# Nanobody variants against the Artemisia annua trypsin/subtilisin inhibitor

The target is the trypsin/subtilisin inhibitor from Artemisia annua.

Target sequence: MAPWPPCTSEDQKYDVYKTWPELLGVTGYEACKVIEKWNSNIKAVPIVWNMIRTMDWCTNRVWVNLDKPDGVVVEVPKIG

Starting nanobody, numbered sequentially rather than by an antibody scheme: EVQLVESGGGLVQPGRSLTLSCAASGFLSDDDPSGWYRQAPGKQRELVAAIQDSYTNYIDSVRGRFTISRDNAKNSIYLQMNSLRPEDTALYYCARAVYDDSGYADEQYWGQGTQVTVSS

Predicted structure:
């Protein structure tokens, strides 16, 4: 299994509706760093935009959708 | 190299059922997720159902109508589609993701697609 963190949907002490529109076009690596620096309880998971993923909603996760492996962000990242 | 071949598509009336099959030529591990996508004309391909190990999930518009399953003995995944609607009309693709432990060689394999048309 991929090394994703345990999923939780419990209430958190941060804005679970936050988005990162400024990260569009940023490398996946740099985008994940920005997101995880914002709150260390969140795991940013880089993933190519069309790959299968869990279809749940998690308050401690941000899918970082990339155009290709080691590519750039193609959708505004958000908690989910 | 994994090859995926879908079958079971067709033209059906609204309210009817279809079962899609996806046979794989390589090993399917329970740990690697599999899924069904669909692409309607003029729209982007969307993931509609996913399975990994014993866990399944669906998009809201098909929940309760579609069921994904896996048969490891036949190296196959299935999509049972009940109560079909015209908006389910699409080219349906099966896919299988392979996540590498190193984190940089993740791959996804696709079938060629099978057409489902729901029309009166």
């Amino acid at each position: 299994m991929a090394p994703w963190p345990p999923c939780t949907s419990e209430d958190q002490k941060y804005d679970v509706y936050k988005t990162w529109p400024e990260l569009l076009g940023v490398t996946g690596y740099e985008a994940c760093k920005v997101i995880e620096k914002w709150n260390s309880n969140i795991k940013a998971v880089p993933i190519v935009w069309n790959m299968i993923r869990t279809m749940d909603w998690c308050t401690n996760r941000v899918w970082v959708n990339l155009d290709k492996p080691d590519g750039v962000v193609v959708e505004v990242p958000k908690i989910g | 190299e994994v090859q995926l071949v879908e079958s079971g598509g067709g033209l059906v009336q609204p309210g009817r059922s279809l079962t899609l099959s996806c046979a794989a030529s390589g090993f399917l591990s329970d740990d690697d997720p599999s899924g069904w996508y669909r692409q309607a004309p003029g729209k982007q391909r969307e993931l509609v159902a996913a399975i990994q190990d014993s866990y399944t999930n669906y998009i809201d518009s098909v929940r309760g109508r579609f069921t994904i399953s896996r048969d490891n003995a036949k190296n196959s995944i299935y999509l049972q589609m009940n109560s079909l609607r015209p908006e389910d009309t699409a080219l349906y693709y099966c896919a299988r993701a392979v996540y590498d432990d190193s984190g940089y060689a993740d791959e996804q394999y696709w079938g060629q697609g099978t057409q489902v048309t729901v029309s009166s």

All structures and outcomes here come from computed predictions of the binding interface, with nothing measured experimentally.

## The CDR2 and CDR3 loops

Round 1 applies Tyr58Ile + Tyr99Arg + Glu107Met to the starting nanobody, the first parent sequence, and ranks worse. The variant cannot be placed reliably on the target. In the parent, CDR3's Tyr99 rests against target Trp4 and Met51 and hydrogen-bonds to the Ile52 backbone, while binder Tyr58 and Glu107 make only marginal contact. Losing the ring at 99 is a plausible cause, though the mutations are not tested separately.

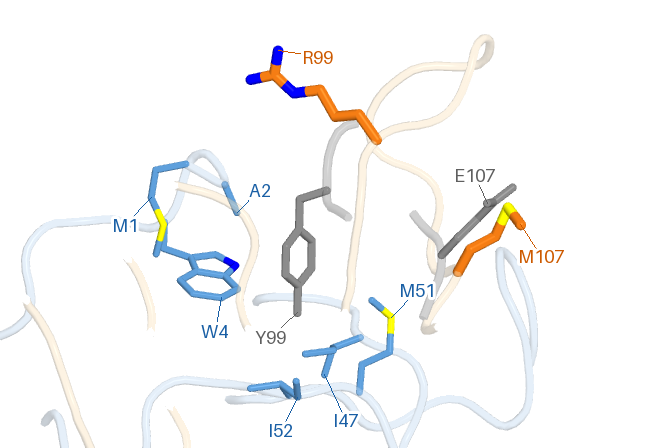
Tyr99Arg + Glu107Met laid onto the parent's pose near target Trp4, Met51 and Ile52, with old side chains gray, new ones orange and target residues blue. Only one of the repeated predictions is pictured each time, with dashes for its possible hydrogen bonds; the description keeps to bonds found in a majority of the models.

Round 2 tries Gln108Asn in CDR3, and the modelled interaction gets weaker. Binder Gln108 hydrogen-bonds to the target backbone at Asn50 and Ile52 and lies against Met51 and Ile52. Asparagine offers the same amide on a chain one carbon shorter, yet no dependable complex emerges, suggesting that reach matters.

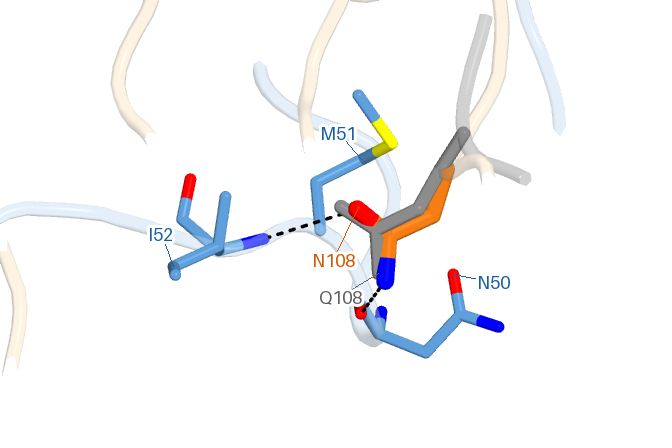
Gln108Asn beside target Asn50, Met51 and Ile52.

In round 3, Asn57Arg in CDR2 ranks far better. Asparagine contacts target Met55 and hydrogen-bonds to its backbone, whereas arginine only grazes it. The nanobody shifts, bringing its Pro33 and Gln52 against target Thr54 and its Gln44 against target Trp49. Binder Leu47 leaves target Met55, and target Ile52 loses a hydrogen bond with binder Tyr37 and close packing with binder Gln108. The benefit may come from this repositioning, since arginine's own contact does not explain it. This variant becomes the parent sequence.

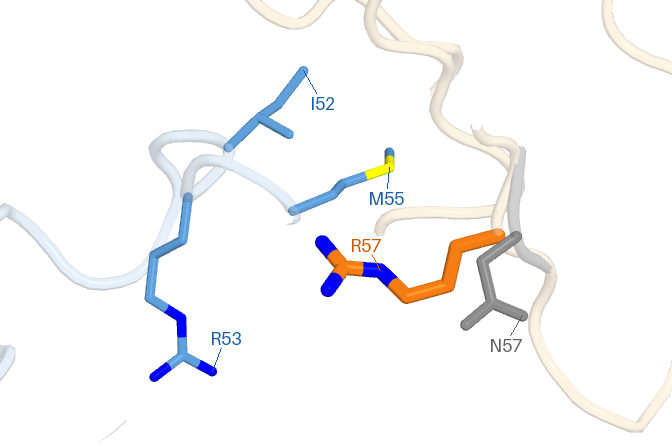
Asn57Arg near target Ile52, Arg53 and Met55, with the old binder laid onto the new pose.

## Around target Ile47, Met51 and Ile52

Round 4 combines Ala105Tyr + Glu107Asp + Gln108Asn and ranks much lower. In the parent, binder Ala105 meets target Ile47 and Met51, and binder Glu107 skims that methionine. The variant has no trustworthy placement. It repeats the shortening at 108 that hurts in round 2, so it says little about tyrosine at 105.

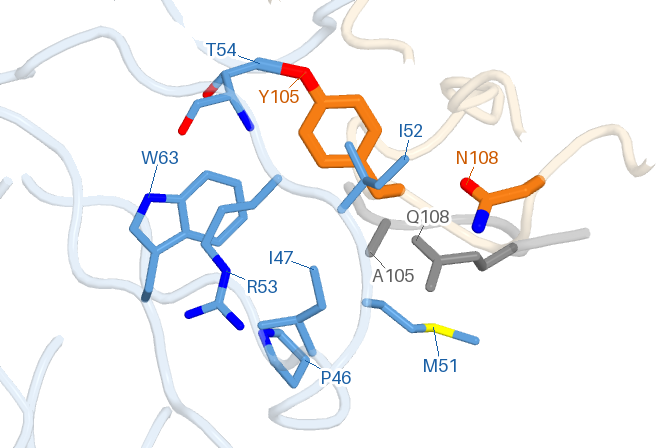
Ala105Tyr + Gln108Asn near target Ile47, Met51 and Ile52.

Round 5, Asp53Gly + Ala97Ser + Gln108Ser, is predicted to diminish binding. Binder Ser97 keeps alanine's contact with target Met51 and adds packing and a backbone hydrogen bond at target Ile52, while the framework rearranges around target Trp49. However, binder Ser108 loses glutamine's bonds to the target's Asn50 and Ile52 backbone, which may outweigh the gains. Binder position 53 makes no consistent contact in either form.

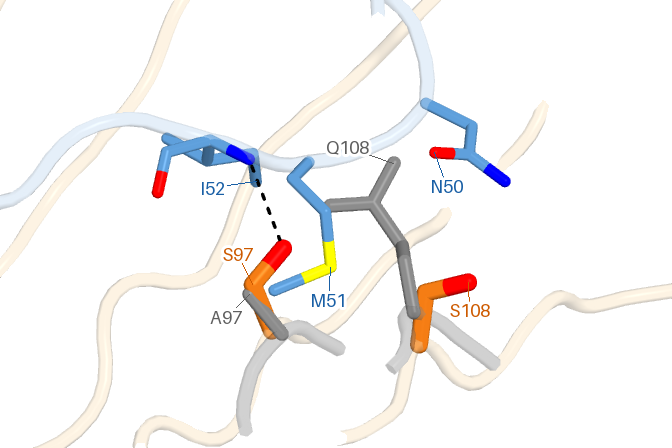
Ala97Ser + Gln108Ser beside target Asn50, Met51 and Ile52.

With Tyr55Arg + Ala105Phe + Glu107Lys in round 6, the modelled interaction gets stronger. In CDR2, Arg55 lies against target Met55 and hydrogen-bonds to its backbone, where tyrosine hardly made contact. In CDR3, Phe105 offers a larger nonpolar surface to target Ile47 and Met51, while Lys107 has no lasting partner. Either the arginine or the ring could account for the gain.

Nearby, binder Tyr99 trades target Met51 for Arg53, and binder Trp110 reaches target Met51. Binder Gln108 regains packing with target Ile52 but loses its bond to Asn50. All three mutations enter the parent sequence.

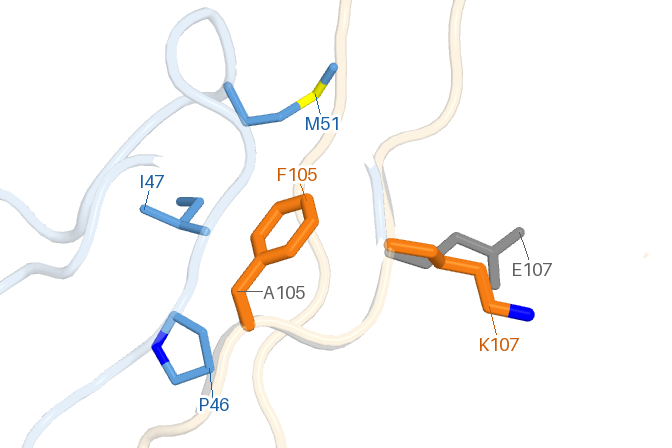
Ala105Phe + Glu107Lys near target Pro46, Ile47 and Met51.

Round 7 introduces Ala97Pro in CDR3, which ranks far worse. Both residues only brush target Ile52, but nearby binder Tyr99 loses its hydrogen bond to that residue's backbone and its contacts with target Arg53 and Thr54. New contacts from binder Pro33, Tyr37 and Phe105 do not compensate. Proline restricts backbone geometry, so it may act by reshaping the loop that presents Tyr99.

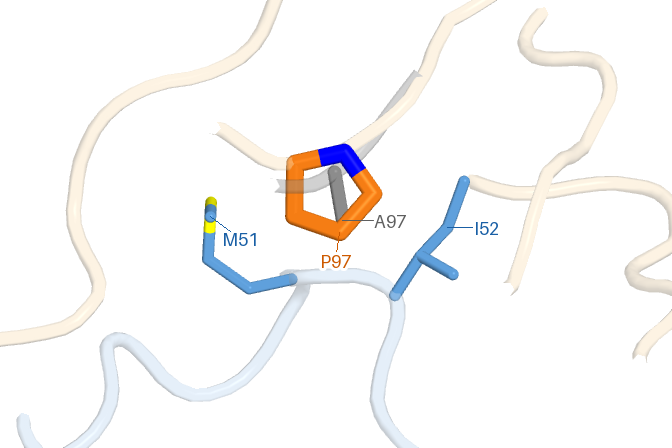
Ala97Pro beside target Met51 and Ile52.

Round 8 tests Ala95Phe + Ser102Gly + Phe105Leu, and predicted binding falls sharply. In the parent's CDR3, Ala95 lightly contacts target Ile52, the Ser102 backbone bonds to target Lys43, and Phe105 covers target Ile47 and Met51. The variant's position is uncertain, leaving crowding at 95, added flexibility at 102 and the lost ring at 105 as possible causes.

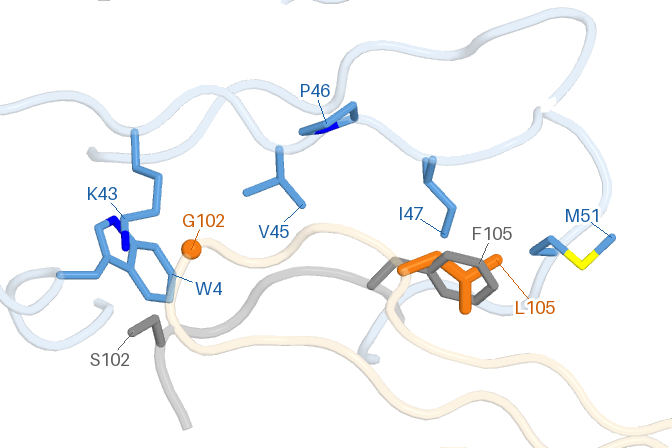
Ser102Gly + Phe105Leu laid onto the parent's pose near target Lys43, Ile47 and Met51.

## CDR1 and CDR2 near target Thr54 and Met55

In round 9, Pro33Ala + Ala50Leu + Arg55Gly ranks far lower. No convincing complex is predicted. The mutations remove the CDR1 proline that sits against target Ile52 and Thr54 and the CDR2 arginine that engages target Met55. They also add bulk where binder Ala50 just reaches target Ile52 and Met55. Any of these could spoil the fit.

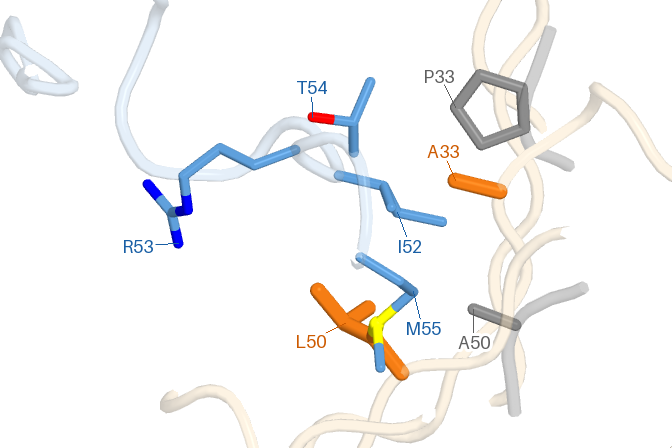
Pro33Ala + Ala50Leu near target Ile52, Thr54 and Met55.

## The base and tip of CDR3

Round 10 makes Gln108Leu, and the modelled interaction gets much weaker. Leucine keeps contact with target Met51 but loses glutamine's packing and backbone hydrogen bond at target Ile52. Binder Trp110 also leaves target Met51, although binder Tyr37 gains a bond to the target's Ile52 backbone. Despite its nonpolar neighbors, position 108 appears to need a polar tip.

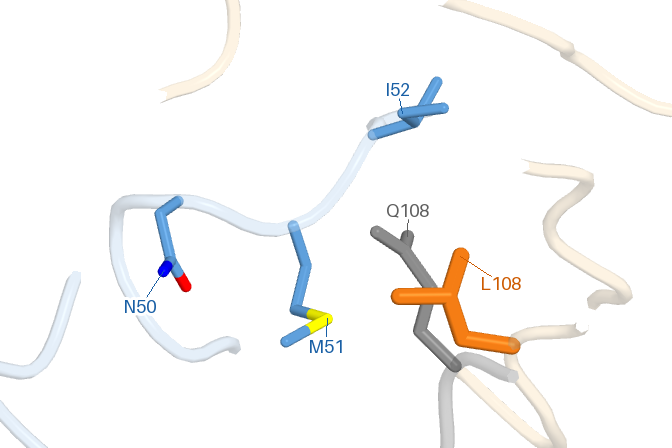
Gln108Leu beside target Asn50, Met51 and Ile52.

Gln108Pro, in round 11, is predicted to diminish binding greatly. The nanobody has no reliable docking position. Proline lacks the amide that bonds to target Ile52 and also constrains the binder's backbone, and both effects may contribute.

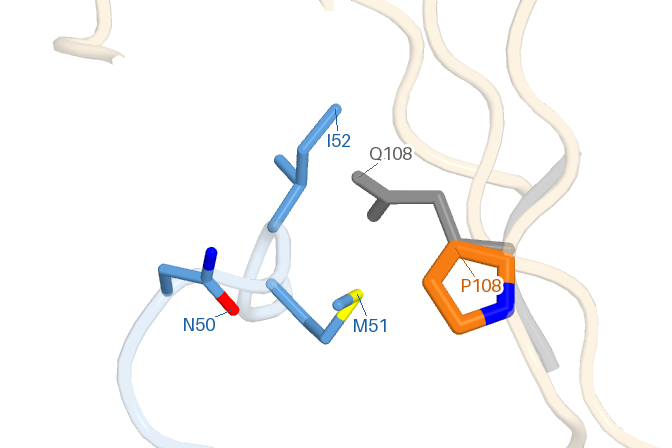
Gln108Pro laid onto the parent's pose beside target Asn50, Met51 and Ile52.

Round 12 tries Ser102Ala, and the ranking is essentially unchanged. This CDR3 residue bonds to target Lys43 through its own backbone, and alanine preserves that bond. The serine hydroxyl therefore seems dispensable. The parent sequence keeps Ser102.

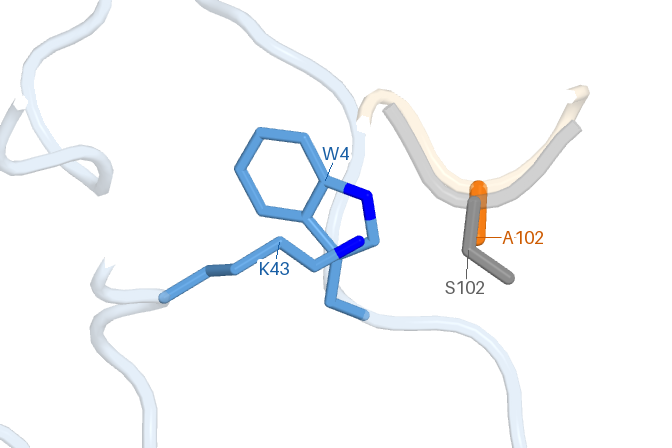
Ser102Ala near target Trp4 and Lys43.

## The surface facing target Ile52 and Met55

In round 13, Gly35Thr in CDR1 ranks far worse. Binder Gly35 is just within reach of target Ile52, and with threonine the complex is poorly defined. A branched side chain may fill space that the isoleucine needs, or disturb a backbone shape that glycine permits.

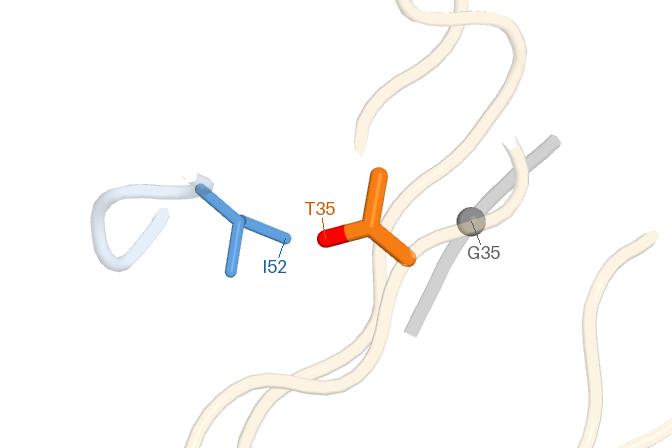
Gly35Thr beside target Ile52.

Round 14 brings Gln108Trp and a much weaker modelled interaction. No clear binding arrangement remains. The bulky indole probably cannot reproduce glutamine's fit against target Met51 and Ile52 or its bond to the latter's backbone. Shorter, nonpolar, cyclic and larger replacements have now each ranked below glutamine.

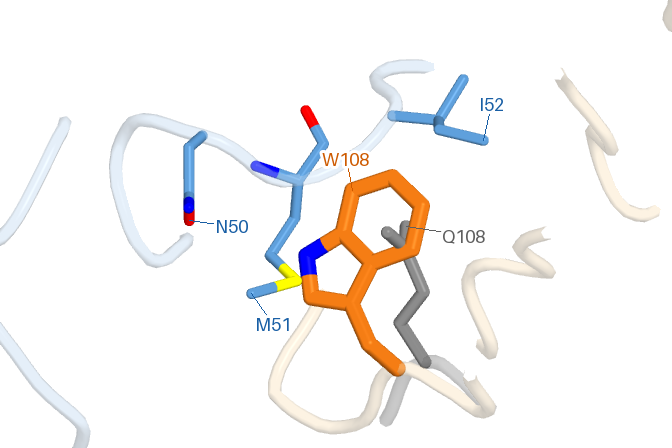
Gln108Trp laid onto the parent's pose beside target Asn50, Met51 and Ile52.

Round 15 combines Gly35Thr + Ala97Met + Gly103Ser and ranks much lower. Each mutation enlarges a small binder residue with only glancing contact: Gly35 and Ala97 near target Ile52, and Gly103 near target Val45. The variant cannot be positioned with confidence. Gly35Thr alone causes a large drop, so the effects of the other two remain unknown.

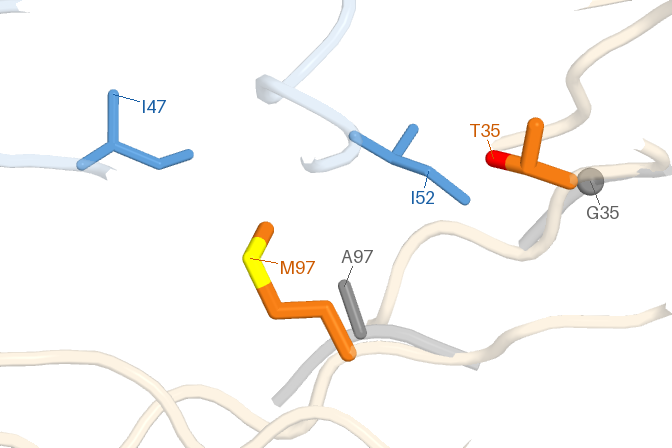
Gly35Thr + Ala97Met laid onto the parent's pose near target Ile47 and Ile52.

Thr56Val, in round 16, leaves predicted binding about the same. These similarly shaped side chains both skim target Met55 from CDR2. Neighboring binder Arg55 loses its hydrogen bond to that methionine's backbone, suggesting that this bond contributes little. The parent sequence retains Thr56.

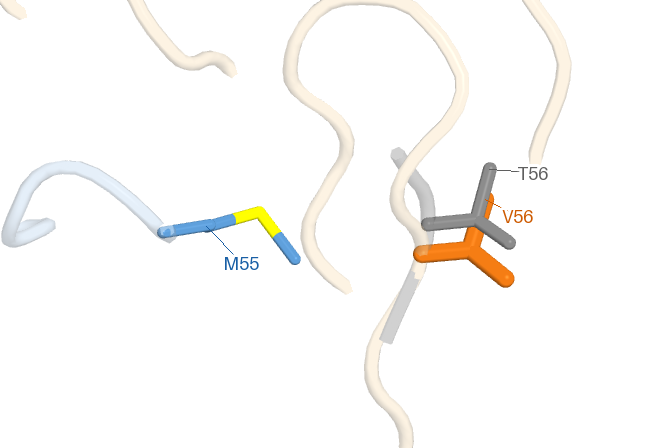
Thr56Val beside target Met55.

Round 17 places Pro33Asp in CDR1 and ranks far worse. Proline's nonpolar ring fits against target Ile52 and Thr54, whereas aspartate yields no credible placement. Burying a charge beside isoleucine is probably costly, and the loop may also miss proline's rigidity.

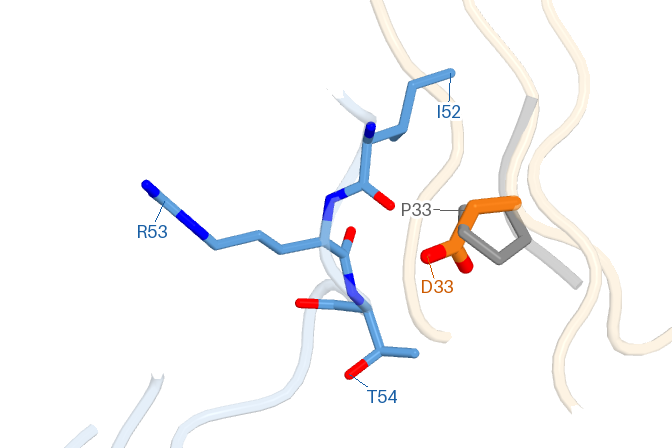
Pro33Asp laid onto the parent's pose near target Ile52, Arg53 and Thr54.

## Along the target strand from Lys43 to Ile47

Round 18, Leu28Ile + Tyr104Phe + Phe105Ser, is predicted to diminish binding substantially. Binder position 28 has no regular contact before or after, and Phe104 preserves tyrosine's contacts with target Lys43, Val45 and Pro46. Binder Ser105, however, loses target Ile47 and scarcely reaches Met51. Binder Trp110 also leaves that methionine, though Gln108 regains its bond to target Asn50. Lost nonpolar coverage at 105 is the likeliest explanation, but it is not isolated.

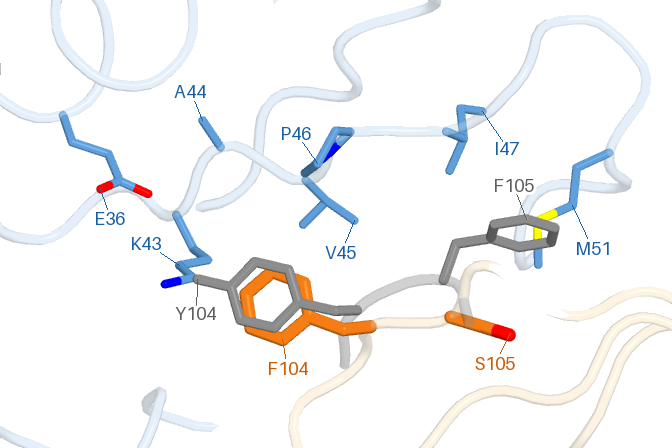
Tyr104Phe + Phe105Ser near target Lys43, Val45, Pro46, Ile47 and Met51.

In round 19, Pro33Tyr + Ile51Trp + Ser102Trp ranks far lower. Large aromatics replace the binder's proline against target Ile52 and Thr54, its isoleucine at the edge of target Met55, and its serine beside target Lys43. Crowding is plausible, but without a dependable structure the cause cannot be located.

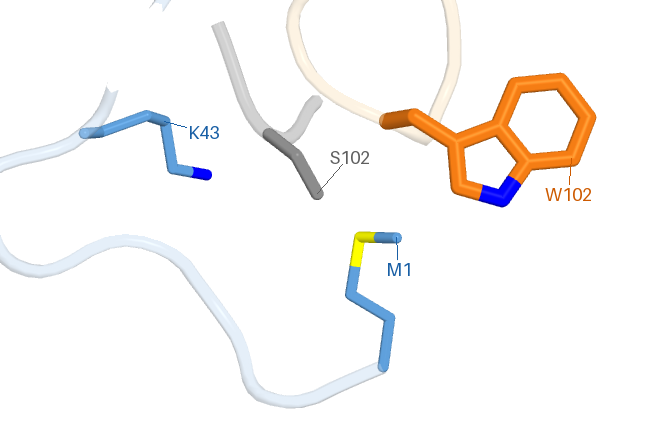
Ser102Trp laid onto the parent's pose near target Met1 and Lys43.

## The whole interface

The best design is the parent sequence from round 6. It carries Tyr55Arg + Asn57Arg + Ala105Phe + Glu107Lys, ranks far better than the start, and has a confidently predicted interface.

Final sequence: EVQLVESGGGLVQPGRSLTLSCAASGFLSDDDPSGWYRQAPGKQRELVAAIQDSRTRYIDSVRGRFTISRDNAKNSIYLQMNSLRPEDTALYYCARAVYDDSGYFDKQYWGQGTQVTVSS

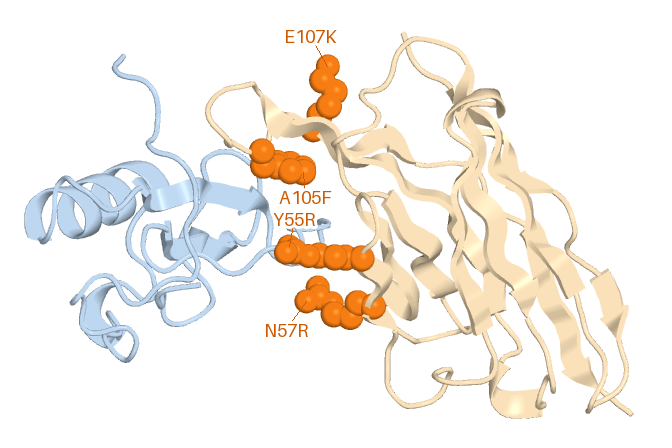
The final complex, with the target pale blue, the binder pale orange and side chains that differ from the start shown as orange spheres.

The predictions favor a binder that surrounds the nonpolar side chains of the target's Asn50 to Met55 loop while hydrogen-bonding to its backbone. Binder Pro33, Tyr37 and Leu47 gather around target Ile52, and binder Trp110 meets target Met51. Bonds to the loop's backbone come from binder Tyr37, Gln52, Arg55, Tyr99 and Gln108. The best-supported preference is glutamine at 108, where both length and amide appear to matter.

Along the target's strand, the favored design uses aromatic rings: Tyr104 over target Lys43, Val45 and Pro46, and Phe105 bridging target Ile47 and Met51, although neither is tested alone. Arginine is favored at binder position 57, apparently for its effect on the overall pose. Alanine is tolerated at binder position 102 and valine at 56.

The predictions argue against replacing binder Gln108, or introducing a negative charge at 33, a branched side chain at 35 or proline at 97. Less directly, they also disfavor a small polar residue at 105.